The starting design is a 120-residue nanobody that sits against the bacterial amidohydrolase RutB, mainly through its CDR2 and CDR3 loops. Every structure and outcome described here is computed, not measured.

Target sequence: MSETALILIDMQNDFLNKEGAYSRAGVTSENLAKLPGQLAPVVNKYRDTGSWIISTHFTLVPGKGGEPLISEHLKKLRPFLAKGDFVSGSFGHGLIDELGPSDVVIEKIAYSAFYMTRLEWVLEYLKIKDLVFGGIVTNGGVSSTVRDAHVRGYNCTVLSDGCAAFDNNVHQVSIQALESIARVVTCNNIISEMDK

Starting nanobody: QVQLVESGGGLVQAGGSLRLSCAASGFLDNIIGMAWYRQAPGKQRELVAAIYTSGLITYADFVKGRFTISRGNAKNTVYLQMNSLSVEDTAVYYCATYRILPLGGVETYWGQGTQVTVSS

The two are predicted to dock like this:
Amino acid sequence: MSETALILIDMQNDFLNKEGAYSRAGVTSENLAKLPGQLAPVVNKYRDTGSWIISTHFTLVPGKGGEPLISEHLKKLRPFLAKGDFVSGSFGHGLIDELGPSDVVIEKIAYSAFYMTRLEWVLEYLKIKDLVFGGIVTNGGVSSTVRDAHVRGYNCTVLSDGCAAFDNNVHQVSIQALESIARVVTCNNIISEMDK
Amino acid sequence: QVQLVESGGGLVQAGGSLRLSCAASGFLDNIIGMAWYRQAPGKQRELVAAIYTSGLITYADFVKGRFTISRGNAKNTVYLQMNSLSVEDTAVYYCATYRILPLGGVETYWGQGTQVTVSS
Repeated sequence: MSETALILIDMQNDFLNKEGAYSRAGVTSENLAKLPGQLAPVVNKYRDTGSWIISTHFTLVPGKGGEPLISEHLKKLRPFLAKGDFVSGSFGHGLIDELGPSDVVIEKIAYSAFYMTRLEWVLEYLKIKDLVFGGIVTNGGVSSTVRDAHVRGYNCTVLSDGCAAFDNNVHQVSIQALESIARVVTCNNIISEMDK
Repeated sequence: QVQLVESGGGLVQAGGSLRLSCAASGFLDNIIGMAWYRQAPGKQRELVAAIYTSGLITYADFVKGRFTISRGNAKNTVYLQMNSLSVEDTAVYYCATYRILPLGGVETYWGQGTQVTVSS
């Protein structure tokens, strides 16, 4: 009986792969590029122990003619997003190969992976109370999701070196801000805890 | 702090061609792309074409191969070659630059626009 899940936030090809939407536009970060290697040992440990791996996927819903249903704010912030980016079923939408496969895929339309998604239903069905969070970005989707999990009564652990943001100072401050609602540990430490 | 100057607009008969030019000056650090937008009366401003320093080029669906975006010899100049113009292309055309911010957002700077009018 597993009481824990690893939640991989938005570790998608469109964010991280050299052929993905962000790389095509030149919107890249060394901090984000290193993250798959840092997370892979945790993912492998969860897989080897039969514990749950849930990946969340930022999703642009295609409208008429394939045009994404995207807010004016997001268009301004990410003017390079185009038809086919972050579309369910595409290469870009998928979990990066270094971490795949997950056991459950959750599509999200906002920062929080709980907001208008199946995540809470899945966690309640599986009777999972302990959540370990990794992925991108620390100040955005990760922070929003951890706060929503805490409000819902889940026990939250954040992997300090299993999350990343474009700016390392912002990452560090975001991790500090999460310490009031989550346990903060390293990837190596969570692996060691699972060896017992 | 970025200044954008468009030129090349004017009146043209349907089926004709125009070439728009845009030069950027001022603080150009962290510019990742340049673009052309247009705004017709009573409509929202819409993307026409963009060219990124990565080499990516994008076009709106309505362009349908009629327009070509390109860079000049200097990285801070962009052109829009518009062929097979129709009355529906009548609009103010705006040059824009995209600057990446430290947190990965994109900030857009706008020119004053140049009028393109296509007569039947």

Numbering runs sequentially along each chain, not by an antibody scheme. In CDR2, Tyr52, Ser54 and Leu56 meet a target patch formed by Arg24, Ala25 and Phe80. In CDR3, Tyr98 and Val106 lie along target residues 77 to 80, while Ile100 and Leu103 reach target Val27 and Val170. Framework Asp61 forms a salt bridge with target Lys83, near the like-charged Glu67.

Round 1. What does Ile100Ser do, given that the isoleucine rests on target Val27?

Prediction: The variant underperforms the starting design in silico. No reliable bound arrangement emerges, so new contacts cannot be read. A small polar serine probably cannot replace the hydrophobic contact.

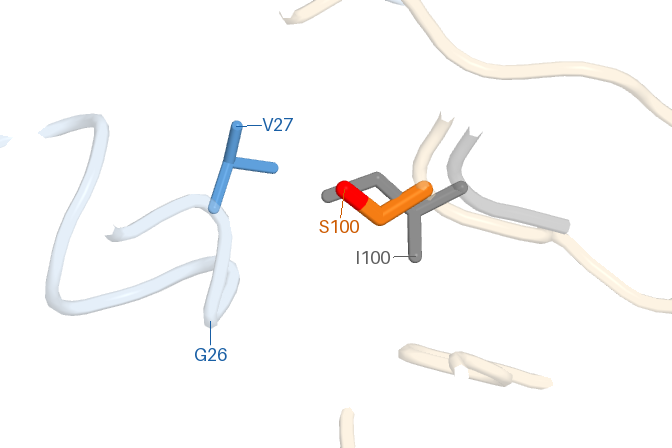
Ile100Ser beside target Gly26 and Val27, with the old side chain gray, the new one orange and target residues blue. Only one of the repeated predictions is pictured each time, with dashes for its possible hydrogen bonds; the text counts only contacts that most of the models share.

Round 2. Binder Val106 lies against target Pro79 and Phe80 and shares a backbone hydrogen bond with Leu77. How does Val106Trp fare?

Prediction: The change is predicted to impair binding. The nanobody's placement becomes uncertain, perhaps because the indole is too bulky where the two backbones approach.

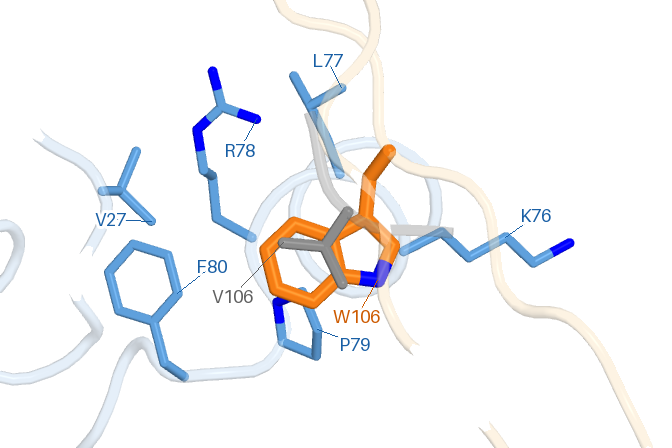
Val106Trp with target Val27 and Lys76 through Phe80.

Round 3. What follows from Leu103Ile, where the leucine contacts target Val170?

Prediction: Predicted affinity increases greatly, and this becomes the running best. The isoleucine only grazes target Asn139 and Phe166, but binder Pro102 now meets target Asp167 through packing and a backbone hydrogen bond, and binder Leu56 reaches target Ala25. Branching nearer the backbone may help by reshaping the loop.

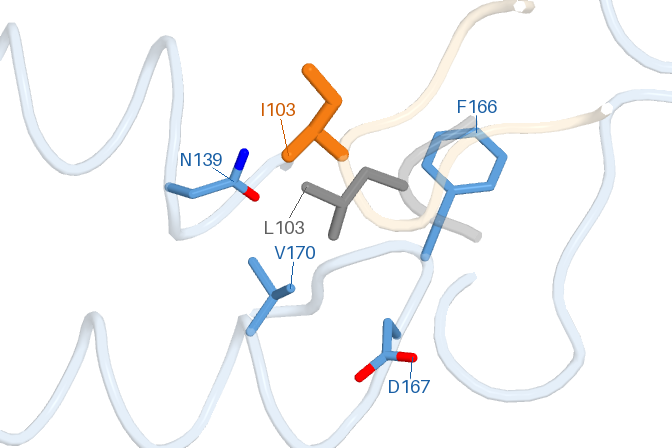
Leu103Ile with target Asn139, Phe166, Asp167 and Val170.

Round 4. With that isoleucine just brushing target Asn139 and Phe166, what does Ile103Tyr bring?

Prediction: This is expected to be a weaker binder than the running best. The tyrosine contacts target Val170 and its backbone bonds to Asn139, but binder Pro102 loses its hydrogen bond to target Asp167. Accommodating the ring may shift the loop.

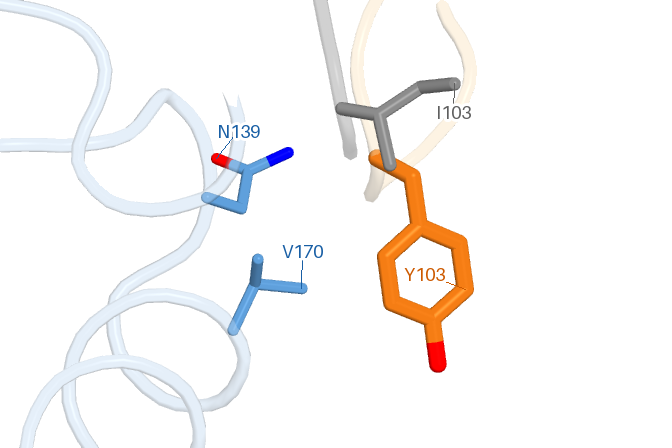
Ile103Tyr with target Asn139 and Val170.

Round 5. In CDR2, Ser54 hydrogen-bonds to the backbone of target Arg24. What is the effect of Ser54Gly?

Prediction: The change is predicted to improve binding and is carried forward. The glycine skims target Ser23 through Gly26. Binder Leu56 gains a backbone hydrogen bond with target Arg24 and contact with Phe80, and binder Tyr52 bonds to the Phe80 backbone, although binder Pro102 loses its bond to target Asp167. Glycine's small size and flexibility probably let CDR2 settle closer.

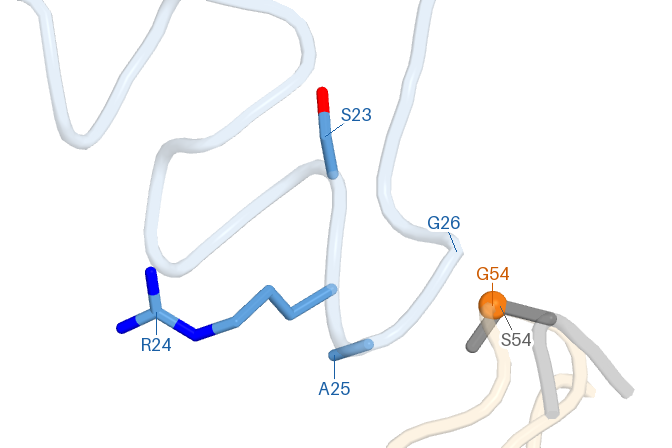
Ser54Gly with target Ser23 through Gly26.

Round 6. How does Gly54Ile compare, where the glycine lightly touches target Ser23 through Gly26?

Prediction: Predicted affinity decreases sharply. The isoleucine rests on target Gly26, but binder Leu56 loses its bond to target Arg24 and its contact with Phe80. A backbone hydrogen bond that the running best makes from Ile103 to target Asn139 also goes. The added bulk seems to prop CDR2 away.

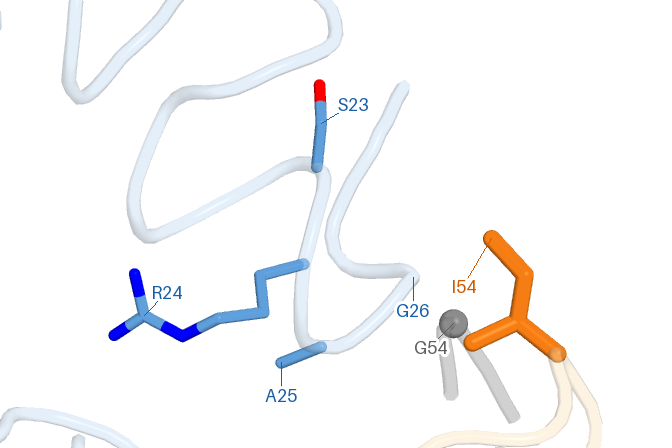
Gly54Ile with target Ser23 through Gly26.

Round 7. In CDR3, Gly104 makes only faint contact with target Phe166. What happens with Gly104Asp?

Prediction: Predicted affinity is essentially unchanged, and the glycine stays. The aspartate forms a salt bridge with target Arg78, and both it and binder Ile100 lean on target Phe166. Binder Ile103 loses its bond to target Asn139, which, with the cost of desolvating a charge, may cancel the gains.

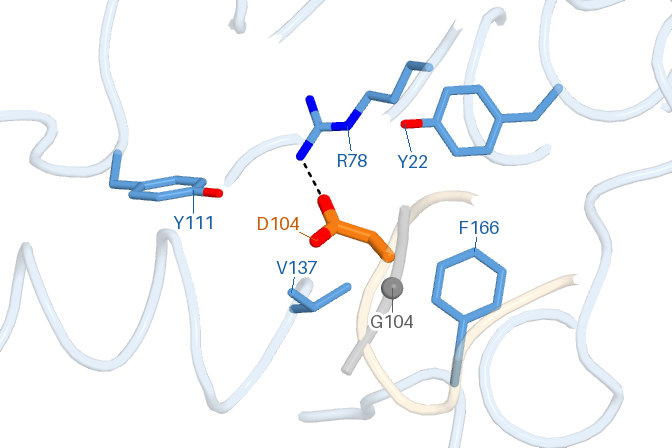
Gly104Asp with target residues including Arg78 and Phe166.

Round 8. Binder Gly54 skirts target Ser23 through Gly26, and binder Tyr98 lies on target Pro79. What does Gly54Trp/Tyr98Val do?

Prediction: The pair is predicted to diminish binding severely, and no dependable complex is modelled. Crowding in CDR2 and loss of the ring against the proline are both plausible causes, but their effects cannot be separated.

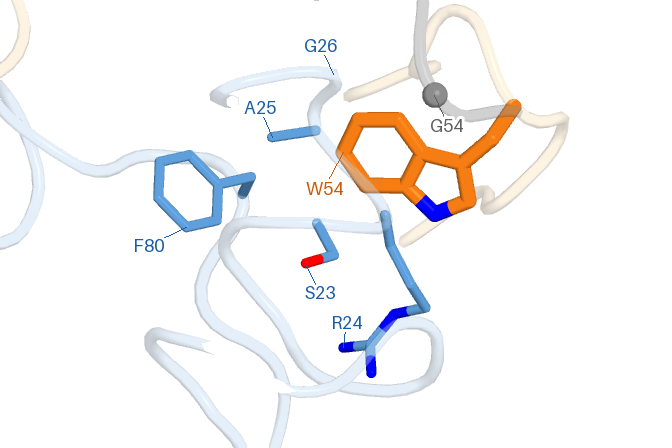
Gly54Trp with target Ser23 through Gly26 and Phe80.

Round 9. Binder Thr58 has no consistent target contact, while the Ile103 backbone bonds to target Asn139. How does Thr58Leu/Ile103Ser fare?

Prediction: It outperforms the running best in silico, and both changes are kept. Leu58 in CDR2 reaches target Phe80, Ser103 retains the backbone bond, and the binder Gly104 backbone bonds to target Arg78. Against this, binder Ile100 leaves target Val27, binder Val106 loses its bond to target Leu77, and binder Asp61 nears target Glu67. Added hydrophobic cover on Phe80 may help, though neither change is tested alone.

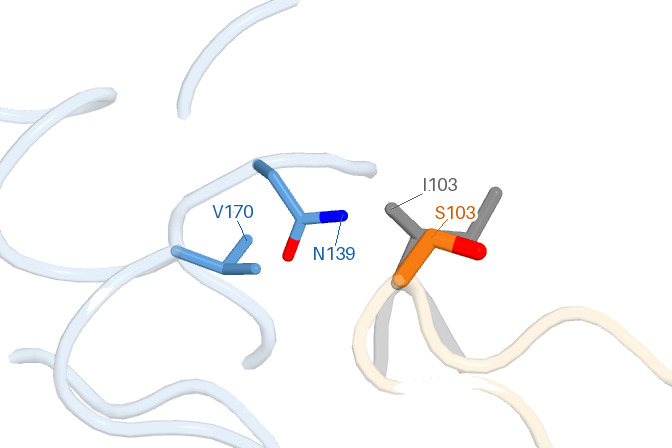
Ile103Ser with target Asn139 and Val170.

Round 10. In this new setting, with binder Gly54 still grazing target Ser23 through Gly26, what does Gly54Ser do?

Prediction: A much weaker binder is expected. The serine bonds to the target Arg24 backbone and touches Ala25, and CDR3 regains the contacts it just lost. However, binder Leu56 and Tyr52 lose hydrogen bonds to target Arg24 and Pro79, respectively, and Ile32 in CDR1 leaves target Val27. Even a small side chain here appears to disturb the seating of CDR2.

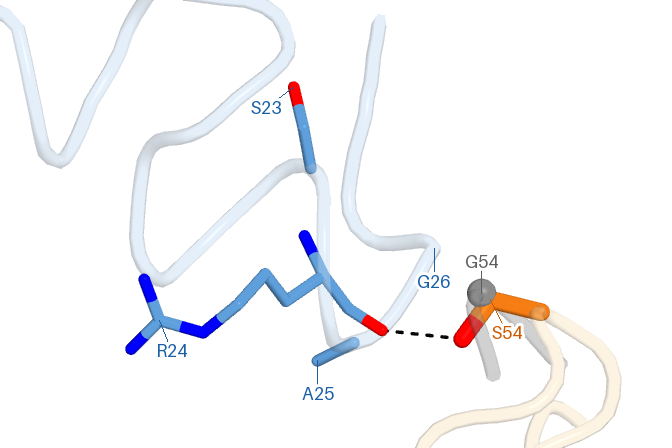
Gly54Ser with target Ser23 through Gly26.

Round 11. Binder Tyr52 nestles against target Ala25 and Phe80 and hydrogen-bonds to the backbones of Pro79 and Phe80. What comes of Tyr52Ile?

Prediction: The variant underperforms in silico by a wide margin and cannot be placed on the target with confidence. Isoleucine has neither the flat ring nor the hydroxyl, so hydrophobicity alone is probably insufficient.

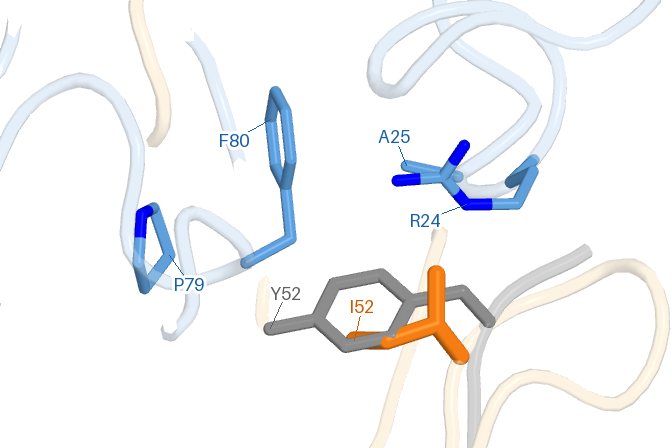
Tyr52Ile with target Arg24, Ala25, Pro79 and Phe80.

Round 12. What is the effect of Pro102Glu, where the proline sits against target Asp167?

Prediction: Predicted affinity decreases. The glutamate keeps that contact but brings two negative charges together, a likely source of repulsion. Binder Ser103 loses its bond to target Asn139, and target Val27 exchanges binder Ile32 for Ile100.

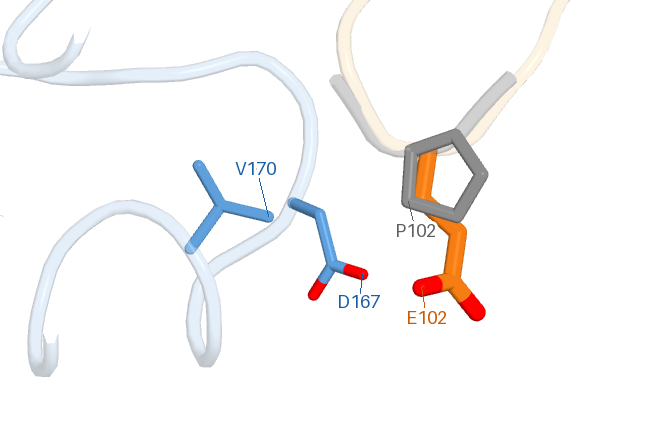
Pro102Glu with target Asp167 and Val170.

Round 13. How does Pro102Lys fare at the same contact with target Asp167?

Prediction: It performs about as well as the running best in silico, and the proline remains. The lysine lies against Asp167 without forming a salt bridge, which may be why the opposite charge brings no advantage.

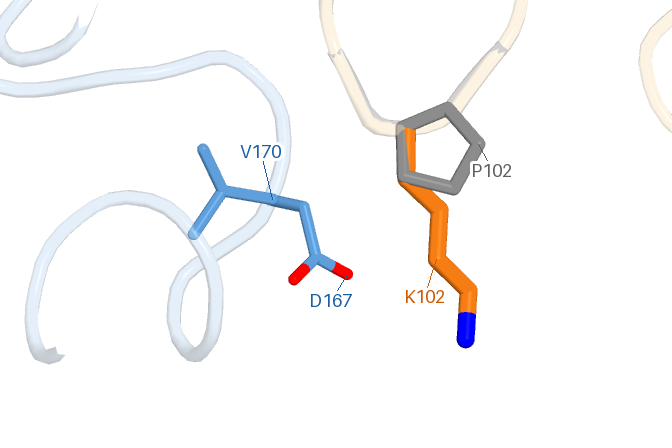
Pro102Lys with target Asp167 and Val170.

Round 14. The binder Gly104 backbone bonds to target Arg78, and binder Val106 rests on target Leu77 and Pro79. What follows from Gly104Asn/Val106Lys?

Prediction: Together they are predicted to impair binding. Those contacts persist, the asparagine adds a hydrogen bond to target Arg78 and contact with Phe166, and the lysine bonds to the target Lys76 backbone. Yet binder Tyr52 loses its bond to target Pro79, and binder Leu56 leaves target Ala25. The cost to CDR2 may outweigh the gains, though neither change can be singled out.

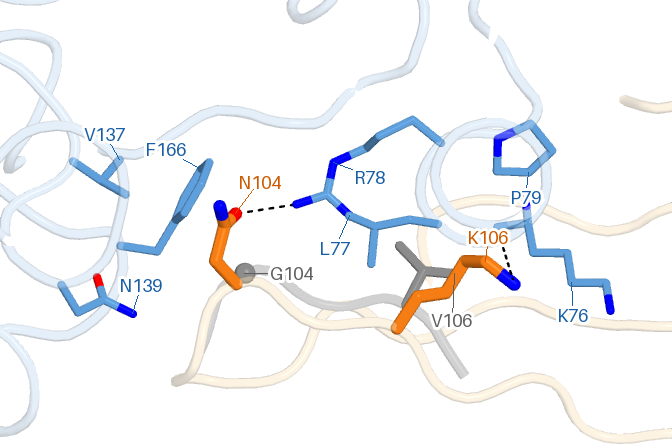
Gly104Asn/Val106Lys with target residues including Lys76 through Pro79 and Phe166.

Round 15. In the running best, Ile100 leans on target Phe166. What does Ile100Arg do?

Prediction: The change is predicted to diminish binding greatly. The arginine only brushes target Val27, Thr28 and Phe166, and binder Ile32 leaves Val27, although binder Val106 regains its bond with target Leu77. As with serine, a polar side chain seems ill suited to this hydrophobic patch.

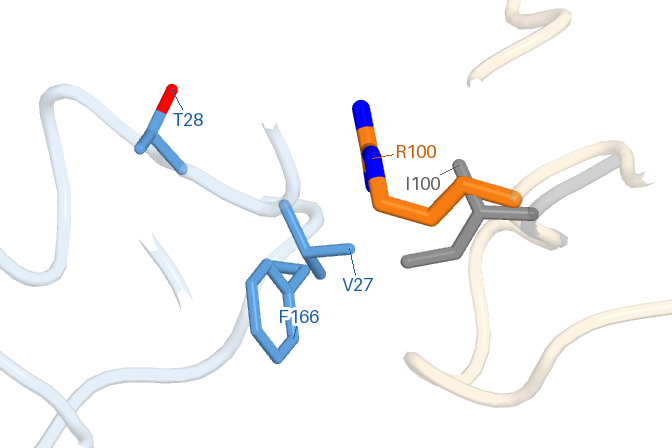
Ile100Arg with target Val27, Thr28 and Phe166.

The best design overall comes from round 9. It carries Ser54Gly/Thr58Leu/Leu103Ser relative to the start, has a confidently modelled interface, and is expected to be a much stronger binder.

Final nanobody: QVQLVESGGGLVQAGGSLRLSCAASGFLDNIIGMAWYRQAPGKQRELVAAIYTGGLILYADFVKGRFTISRGNAKNTVYLQMNSLSVEDTAVYYCATYRILPSGGVETYWGQGTQVTVSS

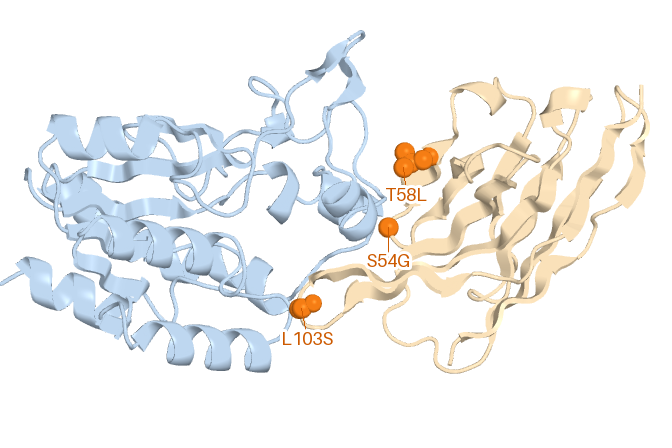
The final complex, with the target pale blue, the binder pale orange and side chains that differ from the start as orange spheres.

Against RutB, the predictions favor a CDR2 seated closely on target Arg24, Ala25 and Phe80. On the binder, that means a tyrosine ring and hydroxyl at 52, glycine at 54, and leucines at 56 and 58. In CDR3, they favor hydrophobic Ile100 near target Val27 and Phe166, and compact Val106 alongside Tyr98 on target Pro79. At binder position 103, isoleucine is preferred to leucine or tyrosine, and serine does well when paired with Leu58. Position 102 accepts proline or lysine, and 104 glycine or aspartate.

The predictions disfavor every side chain tried at binder position 54, loss of the tyrosine at 52, polar residues at 100, large aromatics at 103 or 106, and a negative charge facing target Asp167. An added salt bridge or hydrogen bond need not improve predicted binding when contacts elsewhere are lost with it.